# Substitutions in a nanobody against an AbrB/MazE/SpoVT domain

The target is an AbrB/MazE/SpoVT family DNA-binding domain-containing protein from Salipaludibacillus agaradhaerens.

Target sequence: MENAHHLTLINTHLTCTFSRHQTVRLPYELRKKLPFLQRESVSVIFGDNQHEIKIVRPGPESYHNEMSVNKNGTIRIPSEIKKFMSIKEGDVLSIFLFHNHEGLVLYRC

Starting nanobody, numbered sequentially along the chain: QVQLVESGGALVQPGGSLRLSCAASGFTVSSKAMRWYRQAPGKEREWVAGMAGGSDRTSYEDSVKGRFTISRDDARNTVYLQMNSLKPEDTAVYYCNVYVEREYWGQGTQVTVSS

Folding the sequences together gives this model.
């Protein structure tokens, strides 16, 4: 069952691309709608499987996974997540939104 | 409520082996990515190994690959870290980690590799 703990994911129909610098850039259309993406940082966390990355609001227990969000929406992906997913430069990730709007799932088909 | 409890940490000699356990409650370990981290004194907490939910896919930090094995026992709702060929640089507190609706950590278990 896909992402049962998020209750329902919303398909944004937006994508981002994994760069040679191990970053993704979140589209402005998405960032302008979501307050948690306007913070200085987010938590970048393993998804439930090797096809997913979670990007969520930082909590008190997430300091190791906390990543800066650049003003153009660029976020670095931790090397352990790159390794776990075997993600490579140029891979396209579909963007899904938590129903509560406090997190994203990046999914590689 | 989600809870993770690590155990199995000990003092061992270099070249020895040790198995850590992470007993989980409040969620089903087979449905979530489960991870081991470690933190040596004066250092940042670092990822060691991970296991995907819904599959047997595993991955490891380069310095432990071939020596450490993450596994899971679904019936006991428990994740393990088998550590072989231990080295002094493996000395650390080892933590189990999961994300359910937020990130959770266990209390940690101390592994000391010393003559």
């Amino acid at each position: 069952m896909e992402n049962a703990h998020h209750l329902t994911l919303i398909n944004t129909h937006l994508t981002c691309t994994f760069s040679r610098h191990q970053t993704v850039r979140l589209p402005y259309e998405l960032r302008k709608k979501l307050p948690f993406l306007q913070r200085e940082s987010v938590s970048v966390i393993f998804g439930d499987n090797q096809h997913e990355i979670k990007i969520v609001r930082p909590g008190p227990e997430s300091y190791h996974n906390e990543m800066s969000v650049n003003k153009n929406g660029t976020i670095r992906i931790p090397s352990e997540i790159k390794k776990f997913m075997s993600i490579k430069e140029g891979d396209v990730l579909s963007i899904f939104l938590f129903h509560n709007h406090e997190g994203l799932v990046l999914y590689r088909c | 409520q989600v809870q993770l409890v690590e155990s199995g940490g000990a003092l061992v000699q270099p070249g020895g082996s040790l198995r850590l356990s992470c007993a989980a409650s409040g969620f089903t370990v087979s449905s979530k990515a489960m991870r081991w981290y470690r933190q040596a004194p004066g250092k940042e907490r670092e990822w060691v190994a991970g296991m995907a939910g819904g599959s047997d896919r595993t991955s490891y930090e380069d310095s432990v690959k071939g020596r450490f094995t993450i596994s899971r026992d679904d019936a006991r709702n428990t994740v393990y870290l088998q550590m072989n060929s231990l080295k002094p640089e493996d000395t650390a507190v080892y933590y189990c980690n999961v994300y359910v609706e937020r990130e959770y950590w266990g209390q940690g278990t101390q592994v000391t590799v010393s003559s």

All structures and binding effects described here are computed predictions, and none has been measured.

## Step 1: alanine 52 to serine

How does a hydroxyl at this CDR2 position compare with the template, meaning the best design so far? The substitution is computed to be about neutral. Like alanine, serine rests against the target's Phe84, and it adds a hydrogen bond to target Gln50. That bond may only repay the cost of taking the hydroxyl out of water. The starting design remains the template.

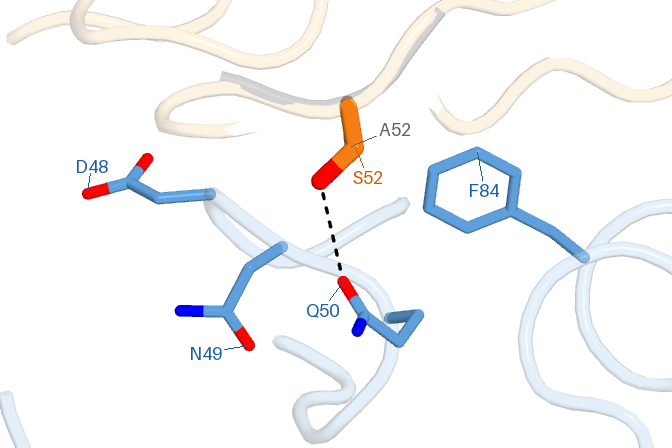
Alanine 52 to serine beside target Gln50 and Phe84, with the old side chain gray, the new one orange and target residues blue. Only one of the repeated predictions is pictured each time, with dashes for its possible hydrogen bonds; the text follows the consensus of the predictions, so the two can differ.

## Step 2: arginine 57 to proline

What does proline do further along CDR2? It is computed to be unfavorable. Arginine lies against the target's Gln50 and hydrogen-bonds to its Ser86 and Phe84 backbone. Proline, short and without a hydrogen-bond donor, only grazes target Gln50 and Phe84, which probably explains the loss. Arginine stays.

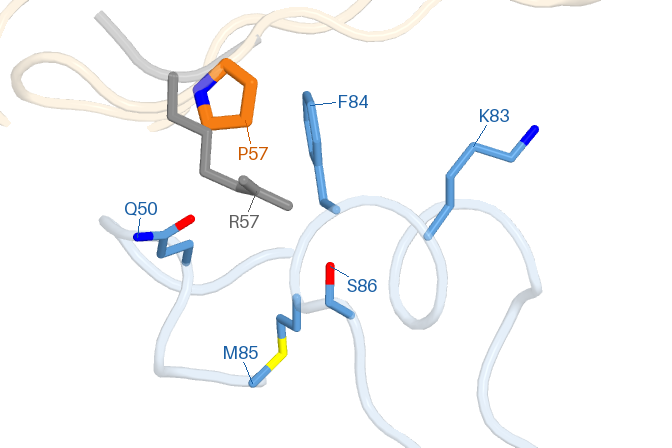
Arginine 57 to proline, with target Gln50, Phe84 and Ser86.

## Step 3: glycine 53 to asparagine

What if this CDR2 glycine acquires a side chain? The computed effect is essentially neutral, so the template is unchanged. Both residues form a backbone-to-backbone hydrogen bond with the target's Asp48. Asparagine also leans against that residue, but the added contact brings no evident benefit.

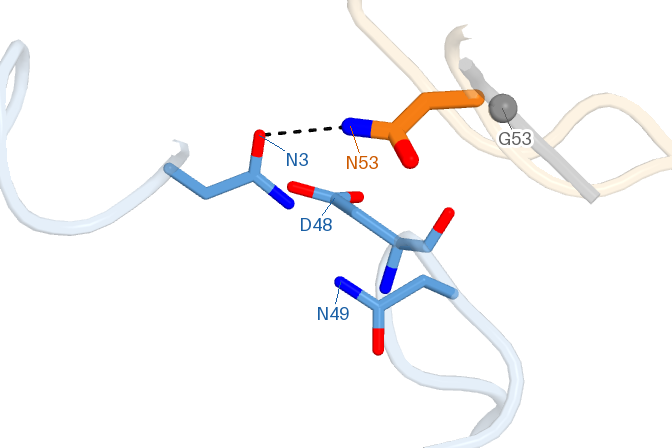
Glycine 53 to asparagine, with target Asp48 and Asn49.

## Step 4: alanine 33 to arginine

How does a long, positive side chain fare here in CDR1? The substitution is computed to be strongly unfavorable and is dropped. Alanine sits against the target's Asp48, while the arginine variant has no reliably predicted binding arrangement. An opposite charge nearby might seem attractive, but arginine probably lacks room.

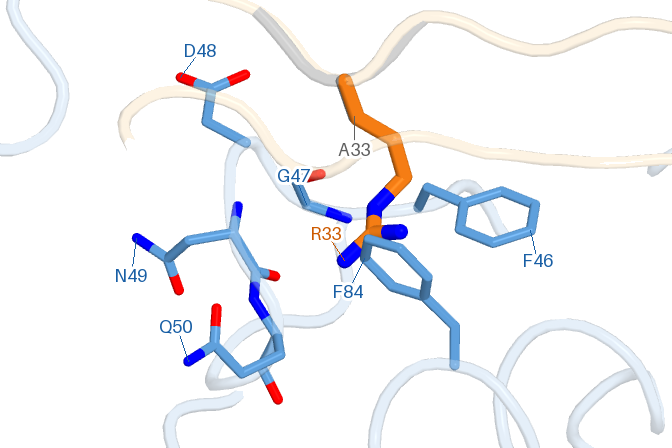
Alanine 33 to arginine, laid onto the template's pose near target Phe46, Asp48 and Phe84.

## Step 5: serine 31 to leucine, arginine 35 to valine, tyrosine 99 to leucine

What comes of placing aliphatic residues in CDR1 and CDR3? Together they are computed to be unfavorable, and none is kept. Binder residue 31 still only brushes target Asp48, and residue 35 still meets target Phe46. Leu99 retains tyrosine's contacts with target Ile45 and Lys54 but loses Val56. That reduced coverage may matter, though no single substitution can be blamed.

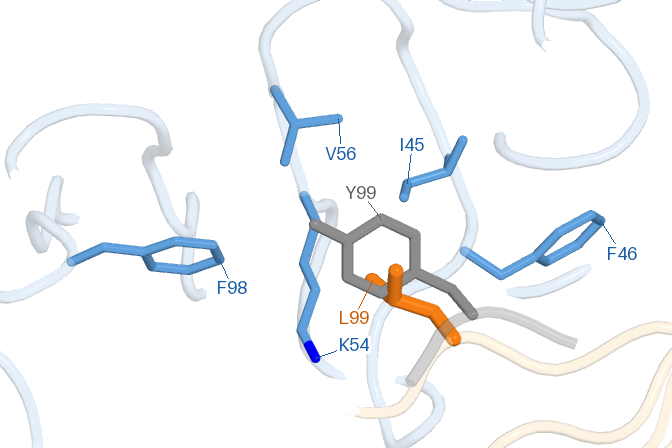
Tyrosine 99 to leucine, with target Ile45, Lys54 and Val56.

## Step 6: tyrosine 104 to proline

How does proline fare at the end of CDR3? This substitution is computed to be favorable and enters the template. Neither residue makes lasting contact with the target, so direct contacts do not explain the gain. Elsewhere, the binder's Ala33 gains a backbone hydrogen bond with target Asp48 and a contact with Phe84. Proline restricts backbone motion and may help by steadying the loop.

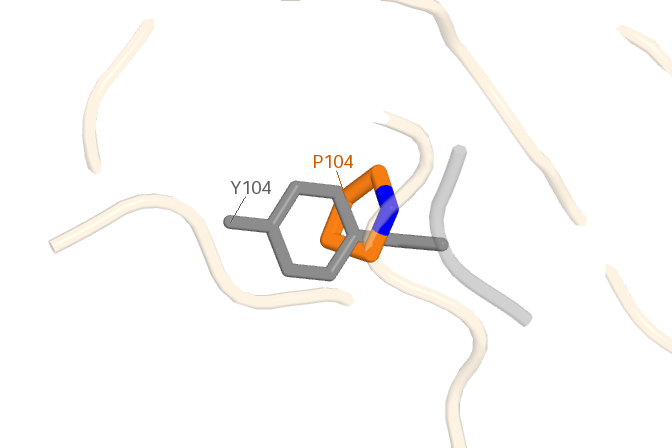
Tyrosine 104 to proline, with no target residue close enough to be drawn.

## Step 7: alanine 33 to valine, arginine 35 to lysine, alanine 52 to tyrosine

What happens when these CDR1 and CDR2 positions change together? The result is computed to be strongly unfavorable, and the template stands. Both binder alanines touch the target's Phe84, and Arg35 touches its Phe46, but the variant cannot be placed dependably. Enlarging both alanines may crowd the interface, although the three effects cannot be separated.

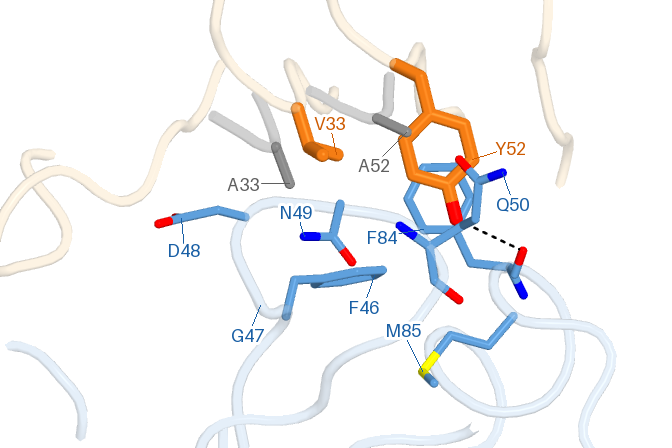
Alanine 52 to tyrosine and alanine 33 to valine, with target Phe46, Asp48 and Phe84.

## Step 8: serine 31 to glycine

What follows from removing this small CDR1 side chain? The change is computed to be highly unfavorable, so serine stays. It hardly touches the target's Asp48, yet the glycine variant has no trustworthy bound model. The contacts do not explain this; extra flexibility in the loop is one possibility.

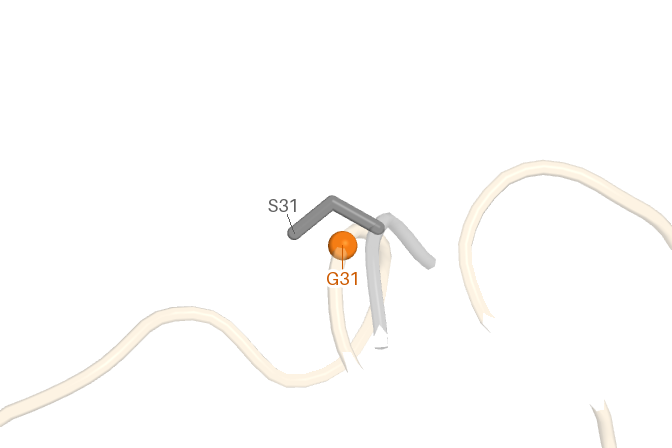
Serine 31 to glycine, with no target residue near enough to show.

## Step 9: arginine 57 to histidine

How does a ring with hydrogen-bonding nitrogens do at this CDR2 position? Histidine is computed to be strongly favorable and joins the template. It preserves the contact with target Gln50 and the hydrogen bond to the Phe84 backbone, gives up the bond to Ser86, and now also nestles against Phe84. A compact ring plausibly fits better than flexible arginine while supplying the donor that proline lacks.

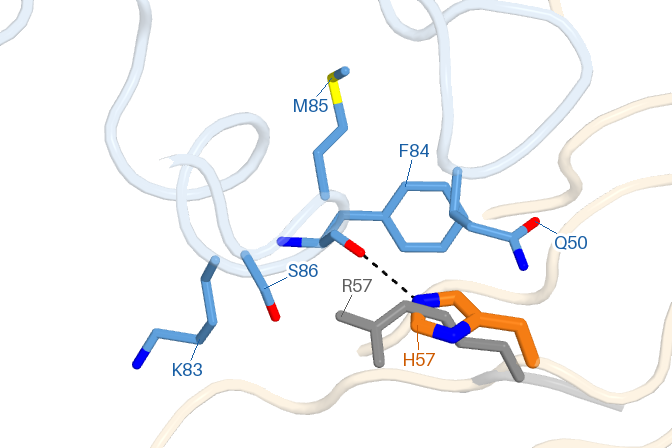
Arginine 57 to histidine, with target Gln50, Phe84 and Ser86.

## Step 10: arginine 35 to lysine, glycine 50 to alanine, tyrosine 99 to tryptophan

What does one substitution in each CDR do? The combination is computed to be favorable, and all three are carried forward. Lys35 keeps the contact with target Phe46. Where glycine scarcely reaches target Phe84, Ala50 meets both Phe46 and Phe84. Trp99 covers target Ile45, Lys54 and Val56, as tyrosine does, and extends to Phe98.

Hydrogen bonds also appear from the binder's Tyr60 backbone to target Lys83, and from binder Glu103 to target His64. Fuller hydrophobic packing is a likely reason for the gain, but the credit belongs to the group.

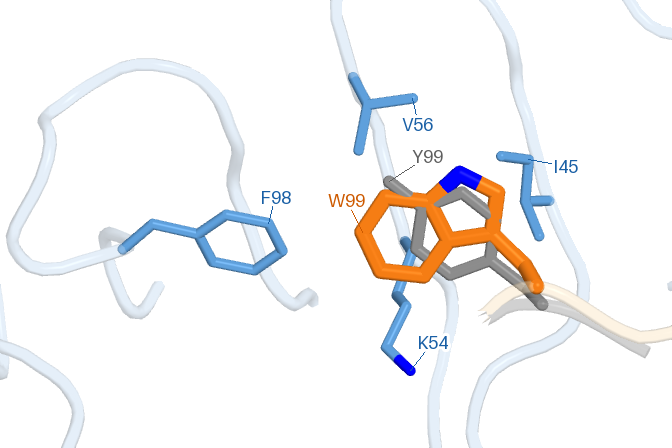
Tyrosine 99 to tryptophan, with target Ile45, Lys54, Val56 and Phe98.

## Step 11: alanine 33 to leucine

What about a larger hydrophobic residue at this CDR1 site? Leucine is computed to be strongly unfavorable and is not adopted. It touches target Phe46, Gly47, Asp48 and Phe84, but alanine's backbone hydrogen bond with Asp48 disappears, as does the bond from binder Glu103 to target His64. Wider contact seems to come at the price of pushing the backbones apart.

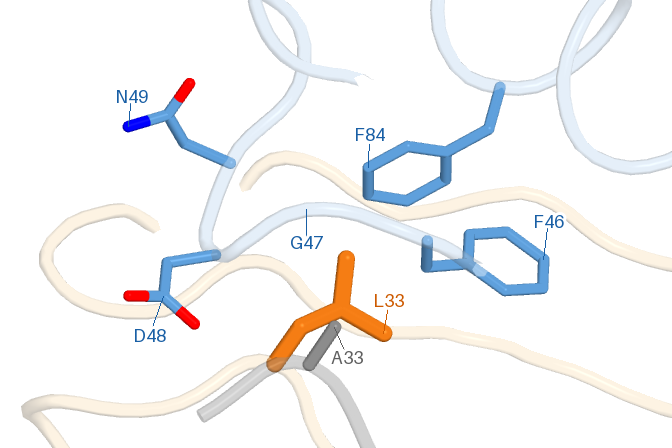
Alanine 33 to leucine, with target Phe46, Gly47, Asp48 and Phe84.

## Step 12: lysine 32 to arginine, lysine 35 to arginine, alanine 50 to glycine

How do two CDR1 arginines and a CDR2 glycine compare with the template? They are computed to be unfavorable, so it stays as it is. Arg32 keeps the salt bridge with target Asp48, and Arg35 keeps the contact with Phe46. Gly50, however, loses target Phe46 and only skims Phe84, while binder Tyr60 and Glu103 each lose a hydrogen bond. The missing methyl group is a plausible cause, though it is not tested alone.

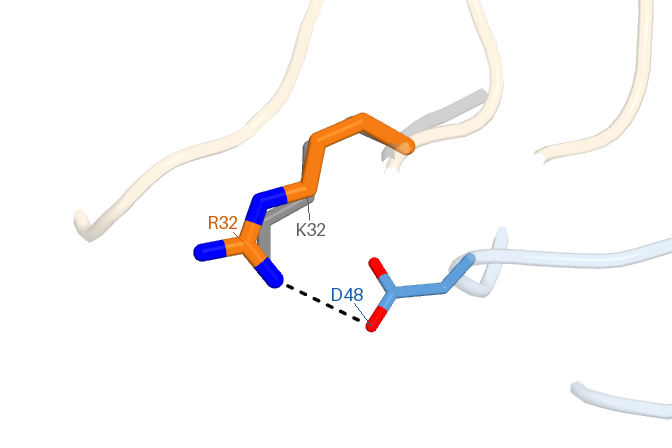
Lysine 32 to arginine, with target Asp48.

## Step 13: glycine 53 to asparagine, serine 59 to arginine, tryptophan 99 to tyrosine

What results from this mix of CDR2 and CDR3 changes? It is computed to be very unfavorable and is set aside. No convincing complex emerges, so new contacts cannot be read. Asn53 and Tyr99 are both compatible with a modelled complex in earlier designs. That casts suspicion, without proof, on bulky Arg59, which replaces a serine lying against target Phe84.

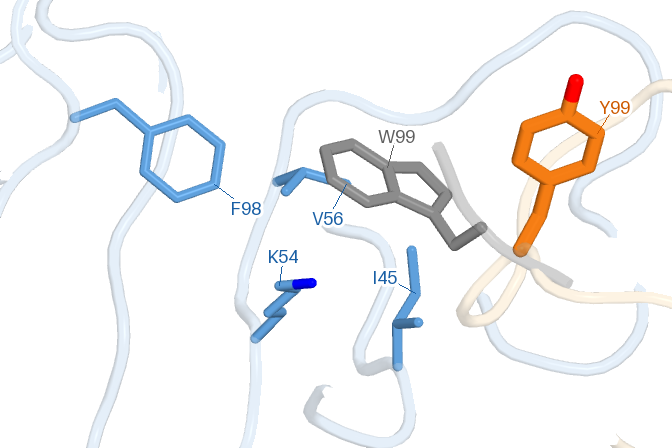
Tryptophan 99 to tyrosine, laid onto the template's pose by target Ile45, Lys54, Val56 and Phe98.

## Step 14: tryptophan 99 to leucine

What does an aliphatic side chain do here in CDR3 as the only change? The computed effect is strongly unfavorable, and tryptophan stays. Leucine loses the contacts with target Ile45, Lys54, Val56 and Phe98 and merely grazes Phe46. The hydrogen bonds from binder Tyr60 to target Lys83 and from binder Glu103 to target His64 also go. This patch apparently needs a broad surface as well as a hydrophobic one.

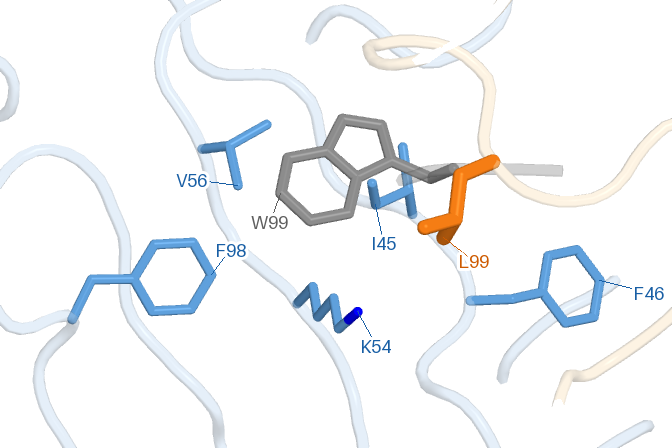
Tryptophan 99 to leucine, with target Ile45, Phe46, Lys54, Val56 and Phe98.

## Step 15: alanine 50 to leucine, serine 55 to tyrosine, serine 59 to tyrosine

What if three small CDR2 residues grow at once? The set is computed to be strongly unfavorable, leaving the template unchanged. Binder Ala50 and Ser59 both sit against target Phe84, while Ser55 lightly touches target Gln50. The variant has no dependable placement on the target. Crowding around Phe84 is a reasonable guess, but the responsible substitution is unknown.

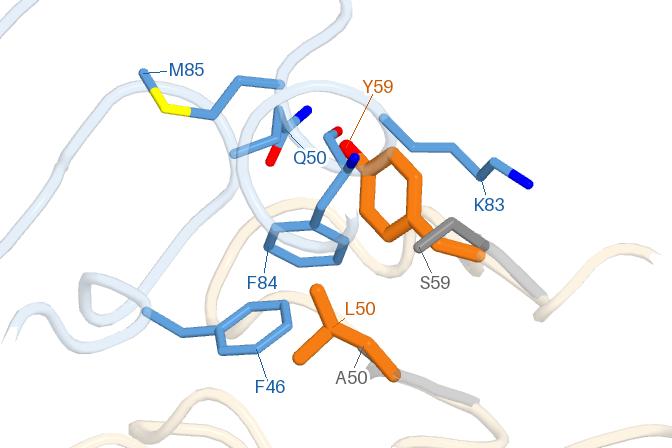
Serine 59 to tyrosine and alanine 50 to leucine, laid onto the template's pose near target Phe46 and Phe84.

## Step 16: tryptophan 99 to glutamate

How does a negative charge fare at this CDR3 site? Glutamate is computed to be highly unfavorable and is discarded. Of tryptophan's contacts, only target Ile45 remains, and no salt bridge forms with target Lys54. Binder Tyr60, Glu103 and Trp105 also lose hydrogen bonds. As with leucine, lost coverage probably hurts, and a carboxylate is poorly suited to a largely nonpolar patch.

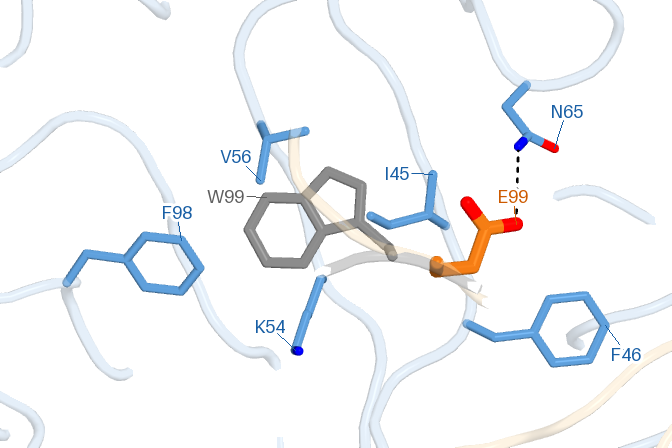
Tryptophan 99 to glutamate, with target Ile45, Lys54, Val56 and Phe98.

## Step 17: alanine 33 to valine

What does a modest enlargement in CDR1 do on its own? Valine is computed to be unfavorable, though less so than leucine, and alanine stays. Valine touches target Phe46, Asp48, Asn49 and Phe84, but binder residues 33 and 53 both lose their backbone hydrogen bonds with Asp48. Every larger residue tried here fares worse, suggesting that close backbone approach matters more than added side-chain contact.

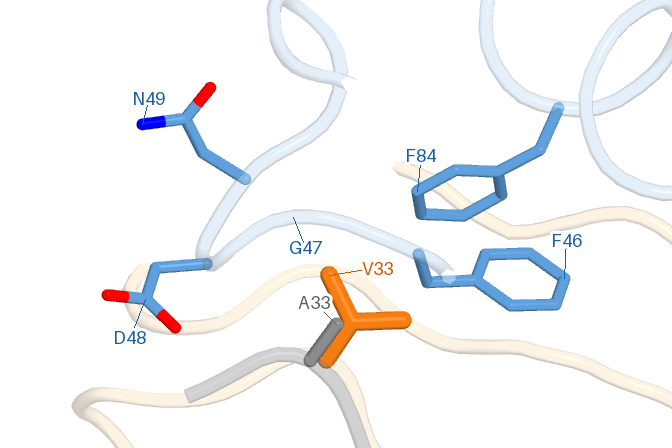
Alanine 33 to valine, with target Phe46, Asp48, Asn49 and Phe84.

## Step 18: lysine 32 to arginine, alanine 50 to glycine, tryptophan 99 to tyrosine

How do these changes across the three CDRs combine? They are computed to be unfavorable, and the template is retained. Arg32 keeps the salt bridge with target Asp48 and no longer sits close to the like-charged target Lys54. However, Gly50 largely withdraws from target Phe46 and Phe84, Tyr99 misses target Phe98, and the hydrogen bonds gained in step 10 vanish. Thinner packing probably outweighs any electrostatic relief, though the individual effects are unresolved.

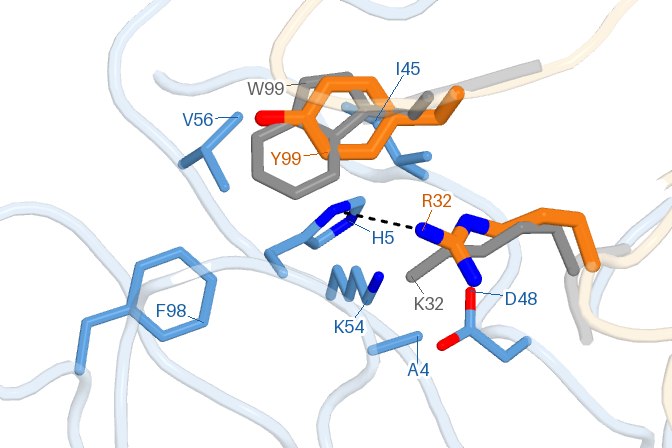
Tryptophan 99 to tyrosine and lysine 32 to arginine, with target Ile45, Asp48, Lys54, Val56 and Phe98.

## The resulting design

The best design is the template from step 10. It carries arginine 35 to lysine, glycine 50 to alanine, arginine 57 to histidine, tyrosine 99 to tryptophan and tyrosine 104 to proline. Together these are computed to be strongly favorable relative to the start, with a confidently modelled interface.

Final sequence: QVQLVESGGALVQPGGSLRLSCAASGFTVSSKAMKWYRQAPGKEREWVAAMAGGSDHTSYEDSVKGRFTISRDDARNTVYLQMNSLKPEDTAVYYCNVWVEREPWGQGTQVTVSS

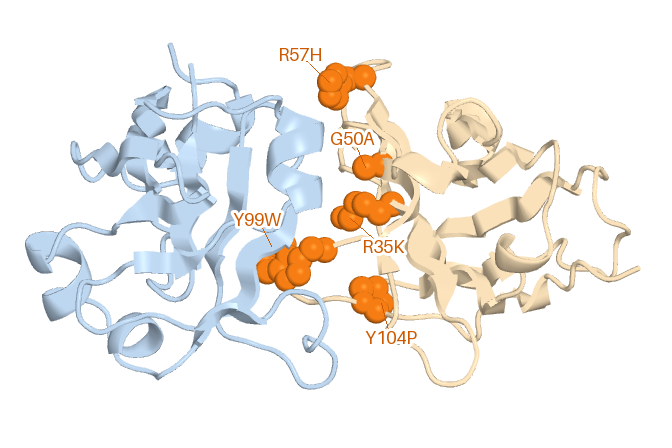
The final complex, with the target pale blue, the binder pale orange and side chains that differ from the start as orange spheres.

## What this target wants from a binder

The predictions favor a broad aromatic side chain at binder position 99, covering target Ile45, Lys54, Val56 and Phe98. Tryptophan spans this patch, whereas leucine and glutamate fall well short. Around target Phe84, they favor histidine at binder position 57, which combines ring contact with a hydrogen bond to the target backbone. Small residues at binder positions 50, 52 and 59 appear to suit the same area, although the evidence against bulk comes from combined substitutions.

At target Asp48, the models favor close approach, with alanine at binder position 33, backbone hydrogen bonds from positions 33 and 53, and a salt bridge from Lys32. Binder Lys35 and Trp47 meet target Phe46, binder Tyr60 and Asp62 hold target Lys83, and binder Tyr37, Glu103 and Trp105 engage the target loop around His64. Apart from position 35, these supporting residues are never varied.

The predictions argue against anything larger than alanine at binder position 33, proline at 57 and glycine at 31. They also favor proline at 104, so residues with little or no target contact deserve attention too.